# Reading an antibody interface on an Apibacter Rieske domain-containing protein

A phenylalanine stands at the start of a short strand, just past a pair of aspartates, on a Rieske domain-containing protein from Apibacter. That ring and its surroundings were the target for an antibody Fv. The structures and rankings described here all came from prediction, and no affinity was measured.

Target sequence: MIKKNINLFLFFLIFSLFTHCTNGDKTISCFPNTSINVALDLGLPSNQNLASINGYVYVPAGPLSGTRGLIVINTSQGFVAYDRNAPHICPSESSTLEVVDDFYILCPDDGAQWLFNGQPIGDKAAGRPPKSYPAQLIGNMVYINYN

Starting heavy and light chains: VH: QVQLVQSGAEVKKPGASVKVSCKASGYTFTDYLLSWVRQAPGQGLEWMGVIASLNHTKYAQKLQGRVTMTTDTSTSTAYMELRSLRSDDTAVYYCARIEGTPFDVWGQGTTVTVSS VL: DIQMTQSPSSLSASVGDRVTITCRASEDISKRQSWYQQKPGKAPKLLIYAASTLQTGVPSRFSGSGSGTDFTLTISSLQPEDFATYYCQQLYALRTFGQGTKLEIK

Here is the predicted structure of the unmutated complex.
């Protein structure tokens, strides 16, 4: 009985690892593959919202900031940067992610929603969080880098 | 038959607290966000905040520190508590479901009267 | 805060009239705008969202238009049940309602 329960537990652990590896990319196959290299100066007026917990800014689209730009959020767990292309449907103007109520992220095209920590609300995103990029605060600068 | 049914009218004195309930039915409670909106007599609508299940909330700045929104997912019920009541908190209090962005379903309203 | 200013504050109209209510935002809100109807003693009811999308179950005589700062609700042929107060809402930066437009029978 103990051996049987341990084997089931190990199976779920291995399955979790393999689903993460086999699905490797949490985004749909048409999701753009872009390099990210952004630096945000917290001393600039345009970035002042990032000084407060749950403050956010949009970073405009560009060669090093994604095809639809970024949402950058100062969470209680640190800075996060999300690609504004939706993870679950092909990129378009209507599927570009937005912040609502300073509280949740929305895909306007289909109503898919996420908390700021990337957790889906409901099942419209098929369990896919927004694509995230590493973000670090160093001094007064937030650096977002992804290759 | 999506429905939000709120608790009954309340009369309170200044300095007291009020807790209004909002019971949801006809949909998966945790798939939607809820907001609270109030309306003072003869006045327009005022947004109070939003809640996702499991204690994720955002409050209107003017109410921060006085309001607490919670949910009980086992009963599909949302709660709004307003503390340190003042006479200008007299209003009808509505819960409303968010569908994407708009408020697509509203509770019937709960009248809260604050008078000395 | 984004201010939403409705015009007119009230109007009188007859059954069968075409009615237009406007709402102006203090800054560009794109199409992040909704219209609600409220009858006395009742909760508001969603009519229009995303500036121009008609909510399911709302009669086709209601229509919304606009983007940016200027938004319009139109009732093409007023019915007796349309006498109510109408509210616009922005949801571009938090949420703000207009002051309301009371539509009365003439």
């Amino acid at each position: 009985m103990i051996k049987k329960n341990i084997n089931l537990f190990l199976f779920f652990l291995i399955f979790s690892l393999f689903t993460h590896c086999t699905n490797g990319d949490k985004t749909i196959s048409c999701f753009p593959n872009t390099s990210i290299n952004v630096a945000l100066d917290l001393g600039l007026p345009s970035n002042q919202n990032l000084a407060s917990i749950n403050g956010y800014v949009y970073v405009p689209a560009g060669p090093l900031s994604g095809t639809r730009g970024l949402i950058v959020i100062n969470t209680s767990q640190g800075f996060v940067a999300y690609d504004r292309n939706a993870p679950h449907i092909c990129p378009s103007e209507s599927s570009t992610l937005e912040v609502v109520d300073d509280f949740y992220i929305l895909c306007p095209d289909d109503g898919a929603q996420w908390l700021f920590n990337g957790q889906p609300i409901g099942d419209k995103a098929a369990g896919r969080p927004p694509k995230s990029y590493p973000a670090q605060l160093i001094g007064n600068m937030v650096y977002i880098n992804y290759n | 038959q999506v429905q939000l049914v709120q608790s009954g009218a309340e009369v309170k004195k200044p300095g007291a607290s009020v807790k209004v309930s909002c019971k949801a039915s006809g949909y998966t409670f945790t798939d939607y966000l809820l907001s609270w909106v109030r309306q003072a007599p003869g006045q327009g609508l005022e947004w109070m905040g939003v809640i996702a299940s499991l204690n994720h909330t955002k409050y209107a700045q003017k109410l921060q520190g006085r309001v607490t929104m919670t949910t009980d997912t086992s009963t599909s019920t949302a709660y709004m508590e307003l503390r340190s009541l003042r006479s200008d908190d007299t209003a009808v209090y509505y819960c409303a479901r968010i569908e994407g962005t708009p408020f697509d379903v509203w509770g019937q309203g709960t009248t809260v009267t604050v008078s000395s | 805060d984004i201010q939403m200013t409705q015009s007119p504050s009230s109007l009188s109209a007859s059954v069968g009239d075409r009615v237009t209510i406007t709402c102006r935002a203090s800054e560009d809100i794109s199409k992040r705008q909704s219209w609600y109807q409220q009858k006395p003693g009742k909760a508001p009811k969603l009519l229009i969202y995303a500036a121009s999308t008609l909510q399911t179950g709302v009669p086709s005589r209601f229509s919304g238009s606009g983007s940016g700062t200027d938004f319009t609700l139109t009732i093409s042929s007023l019915q007796p049940e349309d006498f109510a107060t109408y509210y616009c809402q922005q949801l571009y930066a938090l949420r703000t309602f207009g002051q309301g437009t009371k539509l009365e029978i003439k």

Numbering runs sequentially along each chain, without an antibody scheme. Residues marked heavy or light belong to the binder, and all others belong to the target. Each variant was built on and compared with the best design up to that point, called the reference.

## 1. Heavy T30R, L33I, H56R and G100H

In the starting design, heavy Thr30 grazed Ile121 and Gly122, and heavy Leu33 lay against Tyr104 and Ile121. Heavy His56 rested on Phe103 and Leu115, while heavy Gly100 made a backbone hydrogen bond to Tyr104.

With all four swapped, the variant ranked far worse, and no reliable bound structure emerged. Larger side chains at three positions may have crowded the interface, but no single swap could be blamed.

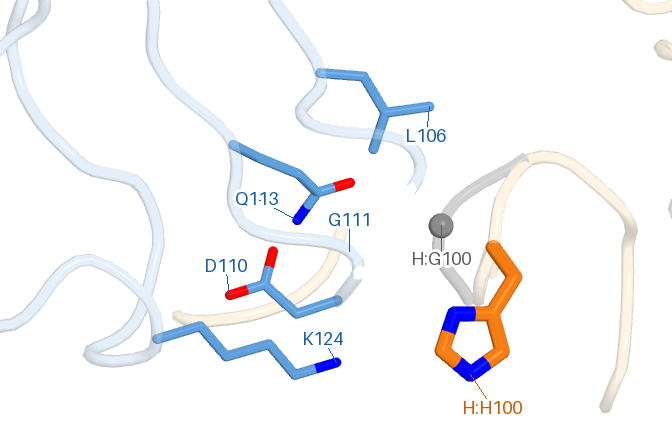
Heavy G100H laid onto the reference pose, with the old residue in gray, the new one in orange and target Leu106, Asp110, Gly111, Gln113 and Lys124 in blue. Each close-up shows one of several predicted models, with close polar atoms joined by dashes; the description keeps to bonds found in a majority of the models.

## 2. Light R95G

Light Arg95, in CDR-L3, pressed against Asp101, formed a salt bridge with it and hydrogen-bonded to Tyr104. Glycine in its place was predicted to bind far worse, and the complex could not be modelled with confidence. Arginine's guanidinium group can pair with a carboxylate while donating a hydrogen bond elsewhere, so removing it probably cost the binder an anchor.

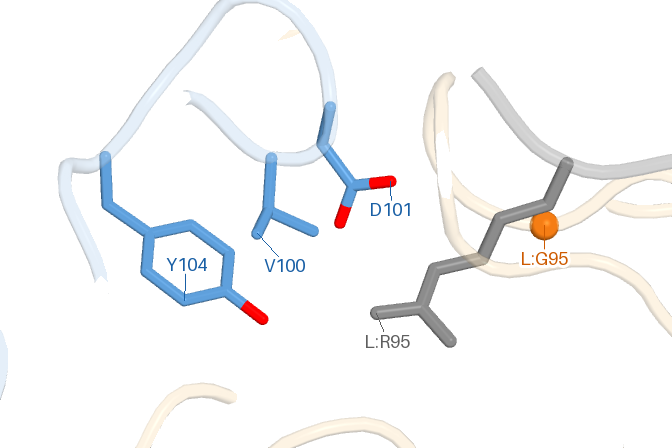
Light R95G laid onto the reference pose, near target Val100, Asp101 and Tyr104.

## 3. Light R32K

Light Arg32, in CDR-L1, formed a salt bridge with Glu98. The swap to lysine was computed to be favorable, and this variant became the reference.

Light Lys32 kept the bridge. Elsewhere, heavy Lys58 gained a salt bridge with Asp102, and heavy Thr101 settled against Val100. The slimmer cation may have let the Fv seat itself a little differently, improving contacts away from the swap.

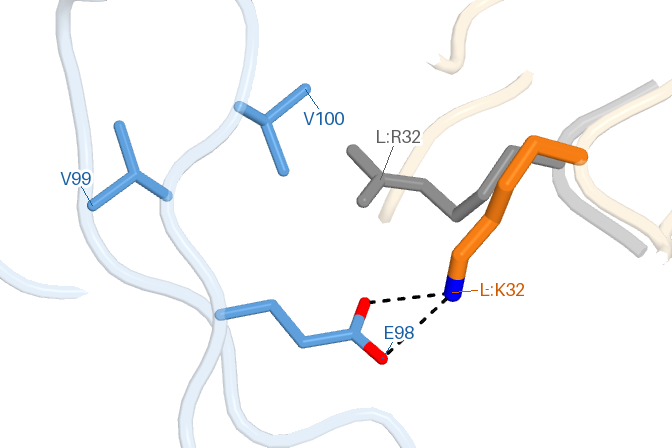
Light R32K beside target Glu98, Val99 and Val100.

## 4. Heavy L33M, K58R and G100Y, with light K32R

Heavy Leu33 now touched Phe103, Tyr104 and Ile121, and heavy Lys58 lay on Phe103 while pairing with Asp102. Heavy Gly100 had its backbone bond to Tyr104, and light Lys32 its bridge to Glu98.

The combination ranked far worse. Yet heavy Met33 and both new arginines kept their predecessors' partners. Heavy Tyr100 even added packing on Leu106, Pro108 and Gly111, with hydrogen bonds to Gln113 and the Pro108 backbone. Light Arg95, however, lost its bond to Tyr104. That loss and the reversal of the favorable light R32K swap may both have contributed; extra contacts did not guarantee a better design.

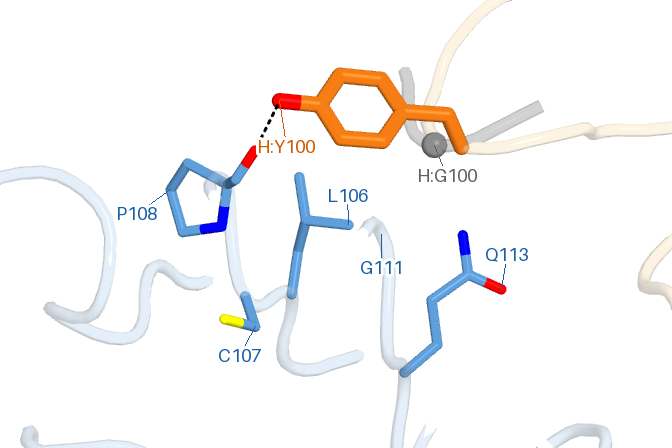
Heavy G100Y among target Leu106, Cys107, Pro108, Gly111 and Gln113.

## 5. Heavy K58Y

Heavy Lys58, in CDR-H2, offered its charged tip to Asp102 and also leaned on Phe103. Tyrosine here was predicted to bind worse. It packed against both residues and replaced the salt bridge with a hydrogen bond to Asp102. A bulky, rigid ring may have suited this spot beside the acidic loop less well than a flexible lysine.

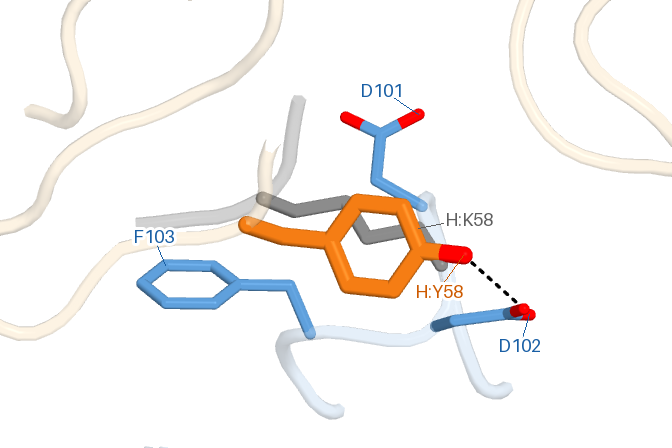
Heavy K58Y next to target Asp101, Asp102 and Phe103.

## 6. Heavy A52T, L54T and E99S, with light L94F

Heavy Ala52 sat against Phe103, heavy Leu54 brushed Gln119, and heavy Glu99 formed a salt bridge with Lys124. Light Leu94 lay across Asp101 and Asp102.

Together, these swaps were computed to be unfavorable. Heavy Thr52 still met Phe103, but heavy Thr54 and Ser99 found no lasting partner, and light Phe94 only skimmed Asp101. The bridge from heavy Lys58 to Asp102 also disappeared. Lost charge pairs and looser packing were plausible causes, though their shares could not be separated.

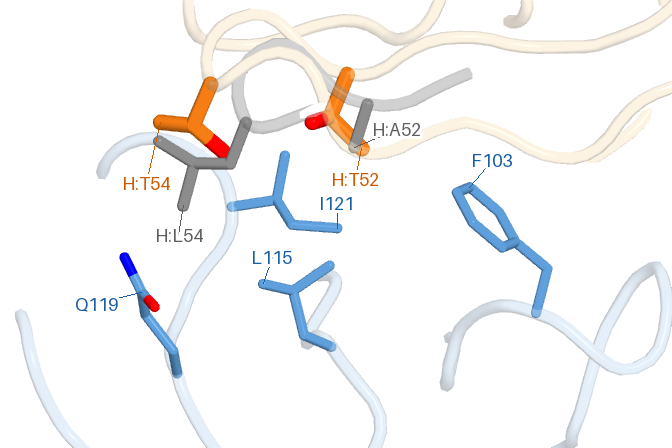
Heavy A52T and L54T with target Phe103, Leu115, Gln119 and Ile121.

## 7. Heavy T57S

Heavy Thr57 made only glancing contact with Phe103. Serine left the ranking essentially unchanged and was not adopted. It touched the ring just as lightly, suggesting that threonine's methyl group had contributed little.

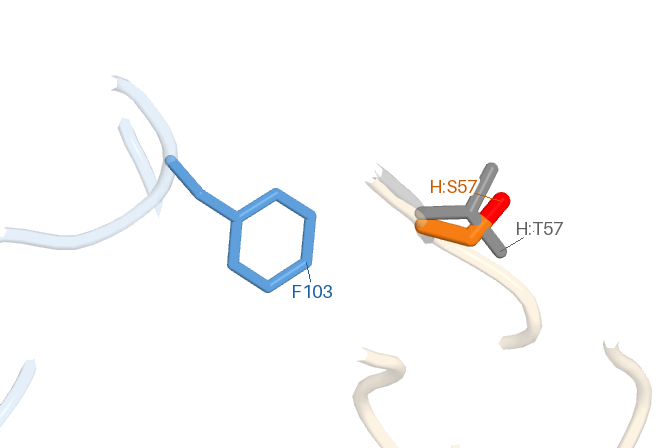
Heavy T57S near target Phe103.

## 8. Heavy H56E

Heavy His56 rested on the hydrophobic pair Phe103 and Leu115. Exchanging it for glutamate was computed to be neutral, so the reference kept histidine. Heavy Glu56 packed on the same residues. Its methylene groups may have supplied enough nonpolar surface while the carboxylate stayed exposed to water.

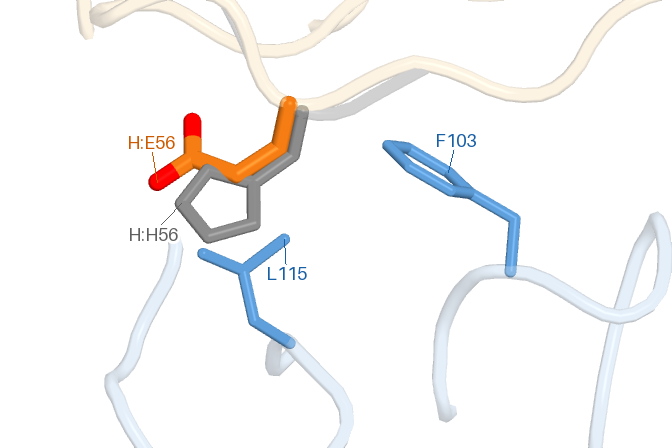
Heavy H56E against target Phe103 and Leu115.

## 9. Heavy Y32F, V50A and I98W, with light R95Y

Heavy Tyr32 was in marginal contact with Ile121, as was heavy Ile98 with Asp101 and Tyr104. Heavy Val50 packed against Phe103, and light Arg95 linked Asp101 with Tyr104.

This variant was predicted to bind far worse and yielded no trustworthy pose. Tyrosine cannot supply the charge that paired with Asp101, which could account for the result. A smaller side chain against Phe103 or the bulk of the new tryptophan might have added to it.

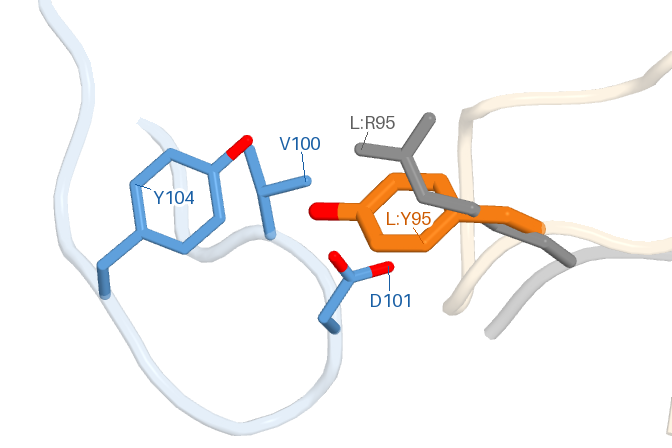
Light R95Y laid onto the reference pose, near target Val100, Asp101 and Tyr104.

## 10. Heavy E99D

Heavy Glu99, in CDR-H3, paired with Lys124. Shortened to aspartate, it ranked about the same, and glutamate was retained. The salt bridge survived, perhaps because the long, flexible target lysine could reach either acid.

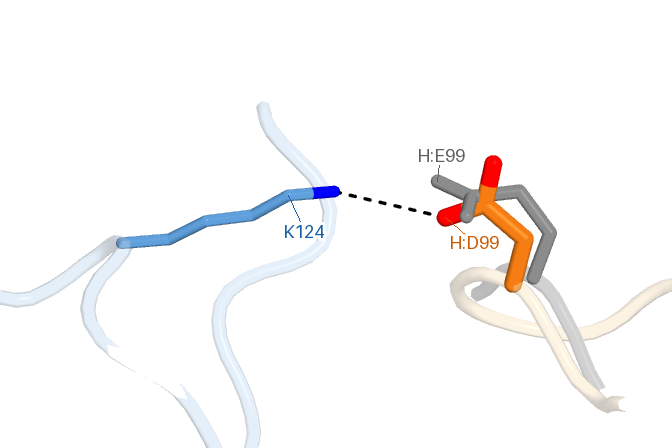
Heavy E99D facing target Lys124.

## 11. Heavy Y32S, L54D and T57I, with light R95H

Heavy Tyr32, Leu54 and Thr57 lightly touched Ile121, Gln119 and Phe103, respectively. Light Arg95 held Asp101 and Tyr104.

The set was computed to be strongly unfavorable, with no dependable placement on the target. Histidine is shorter than arginine and mostly uncharged at neutral pH, so it probably could not take over the salt bridge. The heavy swaps removed only marginal contacts, which made the light swap the leading suspect.

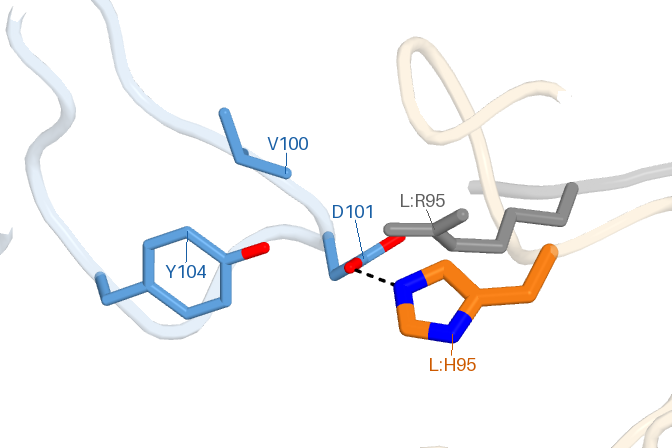
Light R95H with target Val100, Asp101 and Tyr104.

## 12. Heavy D31N

Heavy Asp31, in CDR-H1, packed on Gly122 and lay close to the like charge of Asp123. Asparagine made no appreciable difference to the ranking and was not carried forward. It preserved the packing and removed the like-charge pairing, so any repulsion had probably been weak, perhaps screened by water.

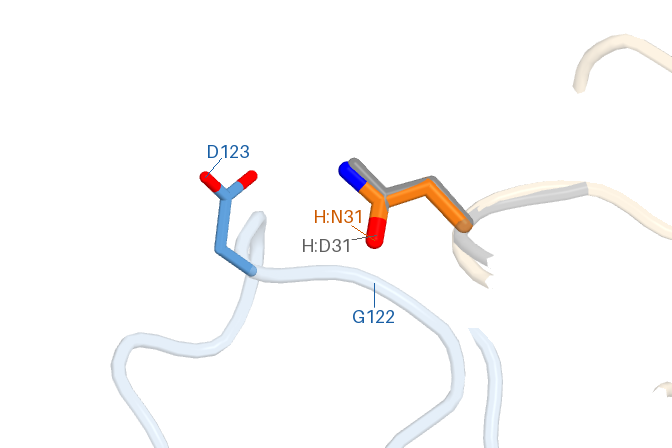
Heavy D31N beside target Gly122 and Asp123.

## 13. Light R95L

Light Arg95 contributed packing on Asp101 as well as its polar bonds to Asp101 and Tyr104. With leucine there, the variant ranked far worse and its bound arrangement was uncertain. Leucine offers bulk but neither a charge nor a side-chain hydrogen bond donor. Taken with the glycine variant, this suggested that arginine's polar tip and reach mattered more than simply filling the space.

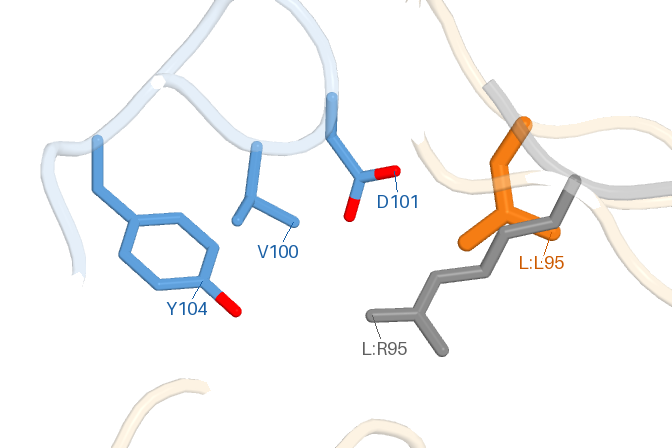
Light R95L with target Val100, Asp101 and Tyr104.

## 14. Heavy L54S, H56E, T57S and K58N

These swaps all fell in CDR-H2. Heavy Leu54 grazed Gln119, His56 covered Phe103 and Leu115, Thr57 brushed Phe103, and Lys58 lay on that ring while bridging to Asp102.

The reworked loop was predicted to bind better, and it became the reference. Heavy Asn58 stayed on Phe103 and traded the salt bridge for a hydrogen bond to the Asp101 backbone. Heavy Glu56 packed on Phe103 alone, while heavy Ser54 and Ser57 lightly touched Leu115 and Phe103, respectively.

Since H56E and T57S had each been neutral alone, the gain may have come from L54S, K58N or the combination. A compact amide bonded to the target backbone was an appealing explanation, but it was never isolated.

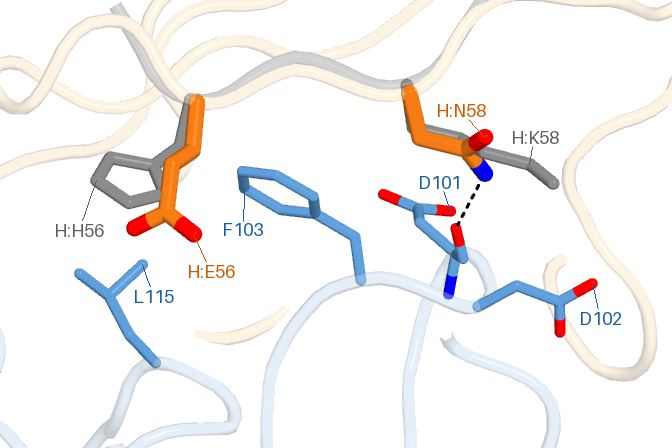
Heavy K58N and H56E with target Asp101, Asp102, Phe103 and Leu115.

## 15. Heavy D31G, N58Y and I98V, with light L94F

Heavy Asp31 lay on Gly122 near Asp123, and heavy Asn58 touched Phe103 and bonded to the Asp101 backbone. Heavy Ile98 skirted Asp101, Tyr104 and Gln113, while light Leu94 covered Asp101 and Asp102.

The variant ranked worse and was set aside. Heavy Tyr58 packed on Asp102 and Phe103 but lacked the backbone bond. Heavy Gly31 only grazed Ile121 and Gly122, and heavy Val98 only Tyr104. Light Phe94 kept both aspartate contacts, and heavy Leu33 gained one with Phe103. Tyrosine at heavy 58 had already been unfavorable alone, making it a likely contributor.

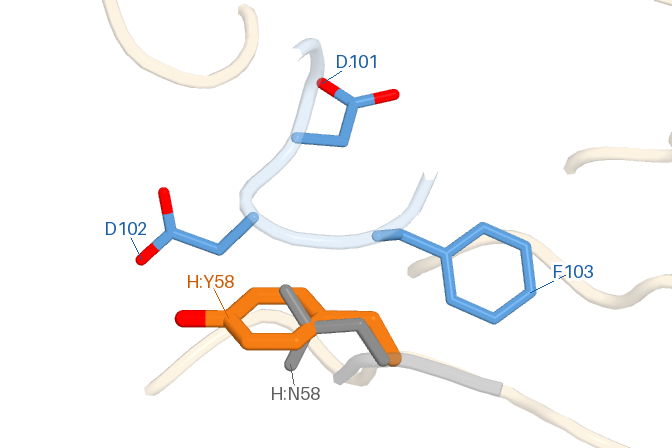
Heavy N58Y next to target Asp101, Asp102 and Phe103.

## The final design and what the target wants

The best design was variant 14, carrying light R32K and heavy L54S, H56E, T57S and K58N. It ranked far better than the start, and its interface was predicted with confidence.

Final heavy and light chains: VH: QVQLVQSGAEVKKPGASVKVSCKASGYTFTDYLLSWVRQAPGQGLEWMGVIASSNESNYAQKLQGRVTMTTDTSTSTAYMELRSLRSDDTAVYYCARIEGTPFDVWGQGTTVTVSS VL: DIQMTQSPSSLSASVGDRVTITCRASEDISKKQSWYQQKPGKAPKLLIYAASTLQTGVPSRFSGSGSGTDFTLTISSLQPEDFATYYCQQLYALRTFGQGTKLEIK

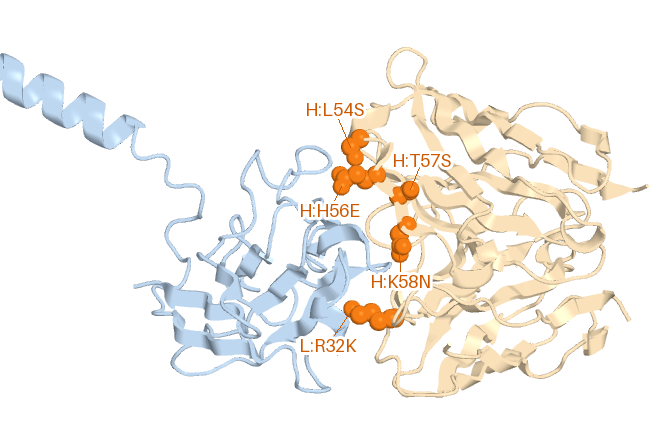
The whole final complex, with the target in pale blue, the binder in pale orange and the side chains that differ from the start as orange spheres.

Above all, the predictions favored arginine at light 95, pairing with Asp101 and bonding to Tyr104. Every variant that replaced it ranked far worse. Heavy Trp47 and light Leu94 packed on the same acidic loop. On either side, the models favored lysine over arginine at light 32 for Glu98, and accepted either acid at heavy 99 for Lys124.

Phe103 was surrounded by modest side chains: heavy Val50, Ala52, Glu56 and Asn58, the last also bonding to the Asp101 backbone. Heavy Leu33 covered Tyr104 and Ile121, and heavy Gly100 bonded to Tyr104 through its backbone. Heavy 31, 56 and 57 tolerated the single swaps tried.

The predictions argued against removing light Arg95 or placing tyrosine at heavy 58. Large residues at heavy 100, phenylalanine at light 94 and loss of the acid at heavy 99 also called for caution, although these appeared only alongside other swaps.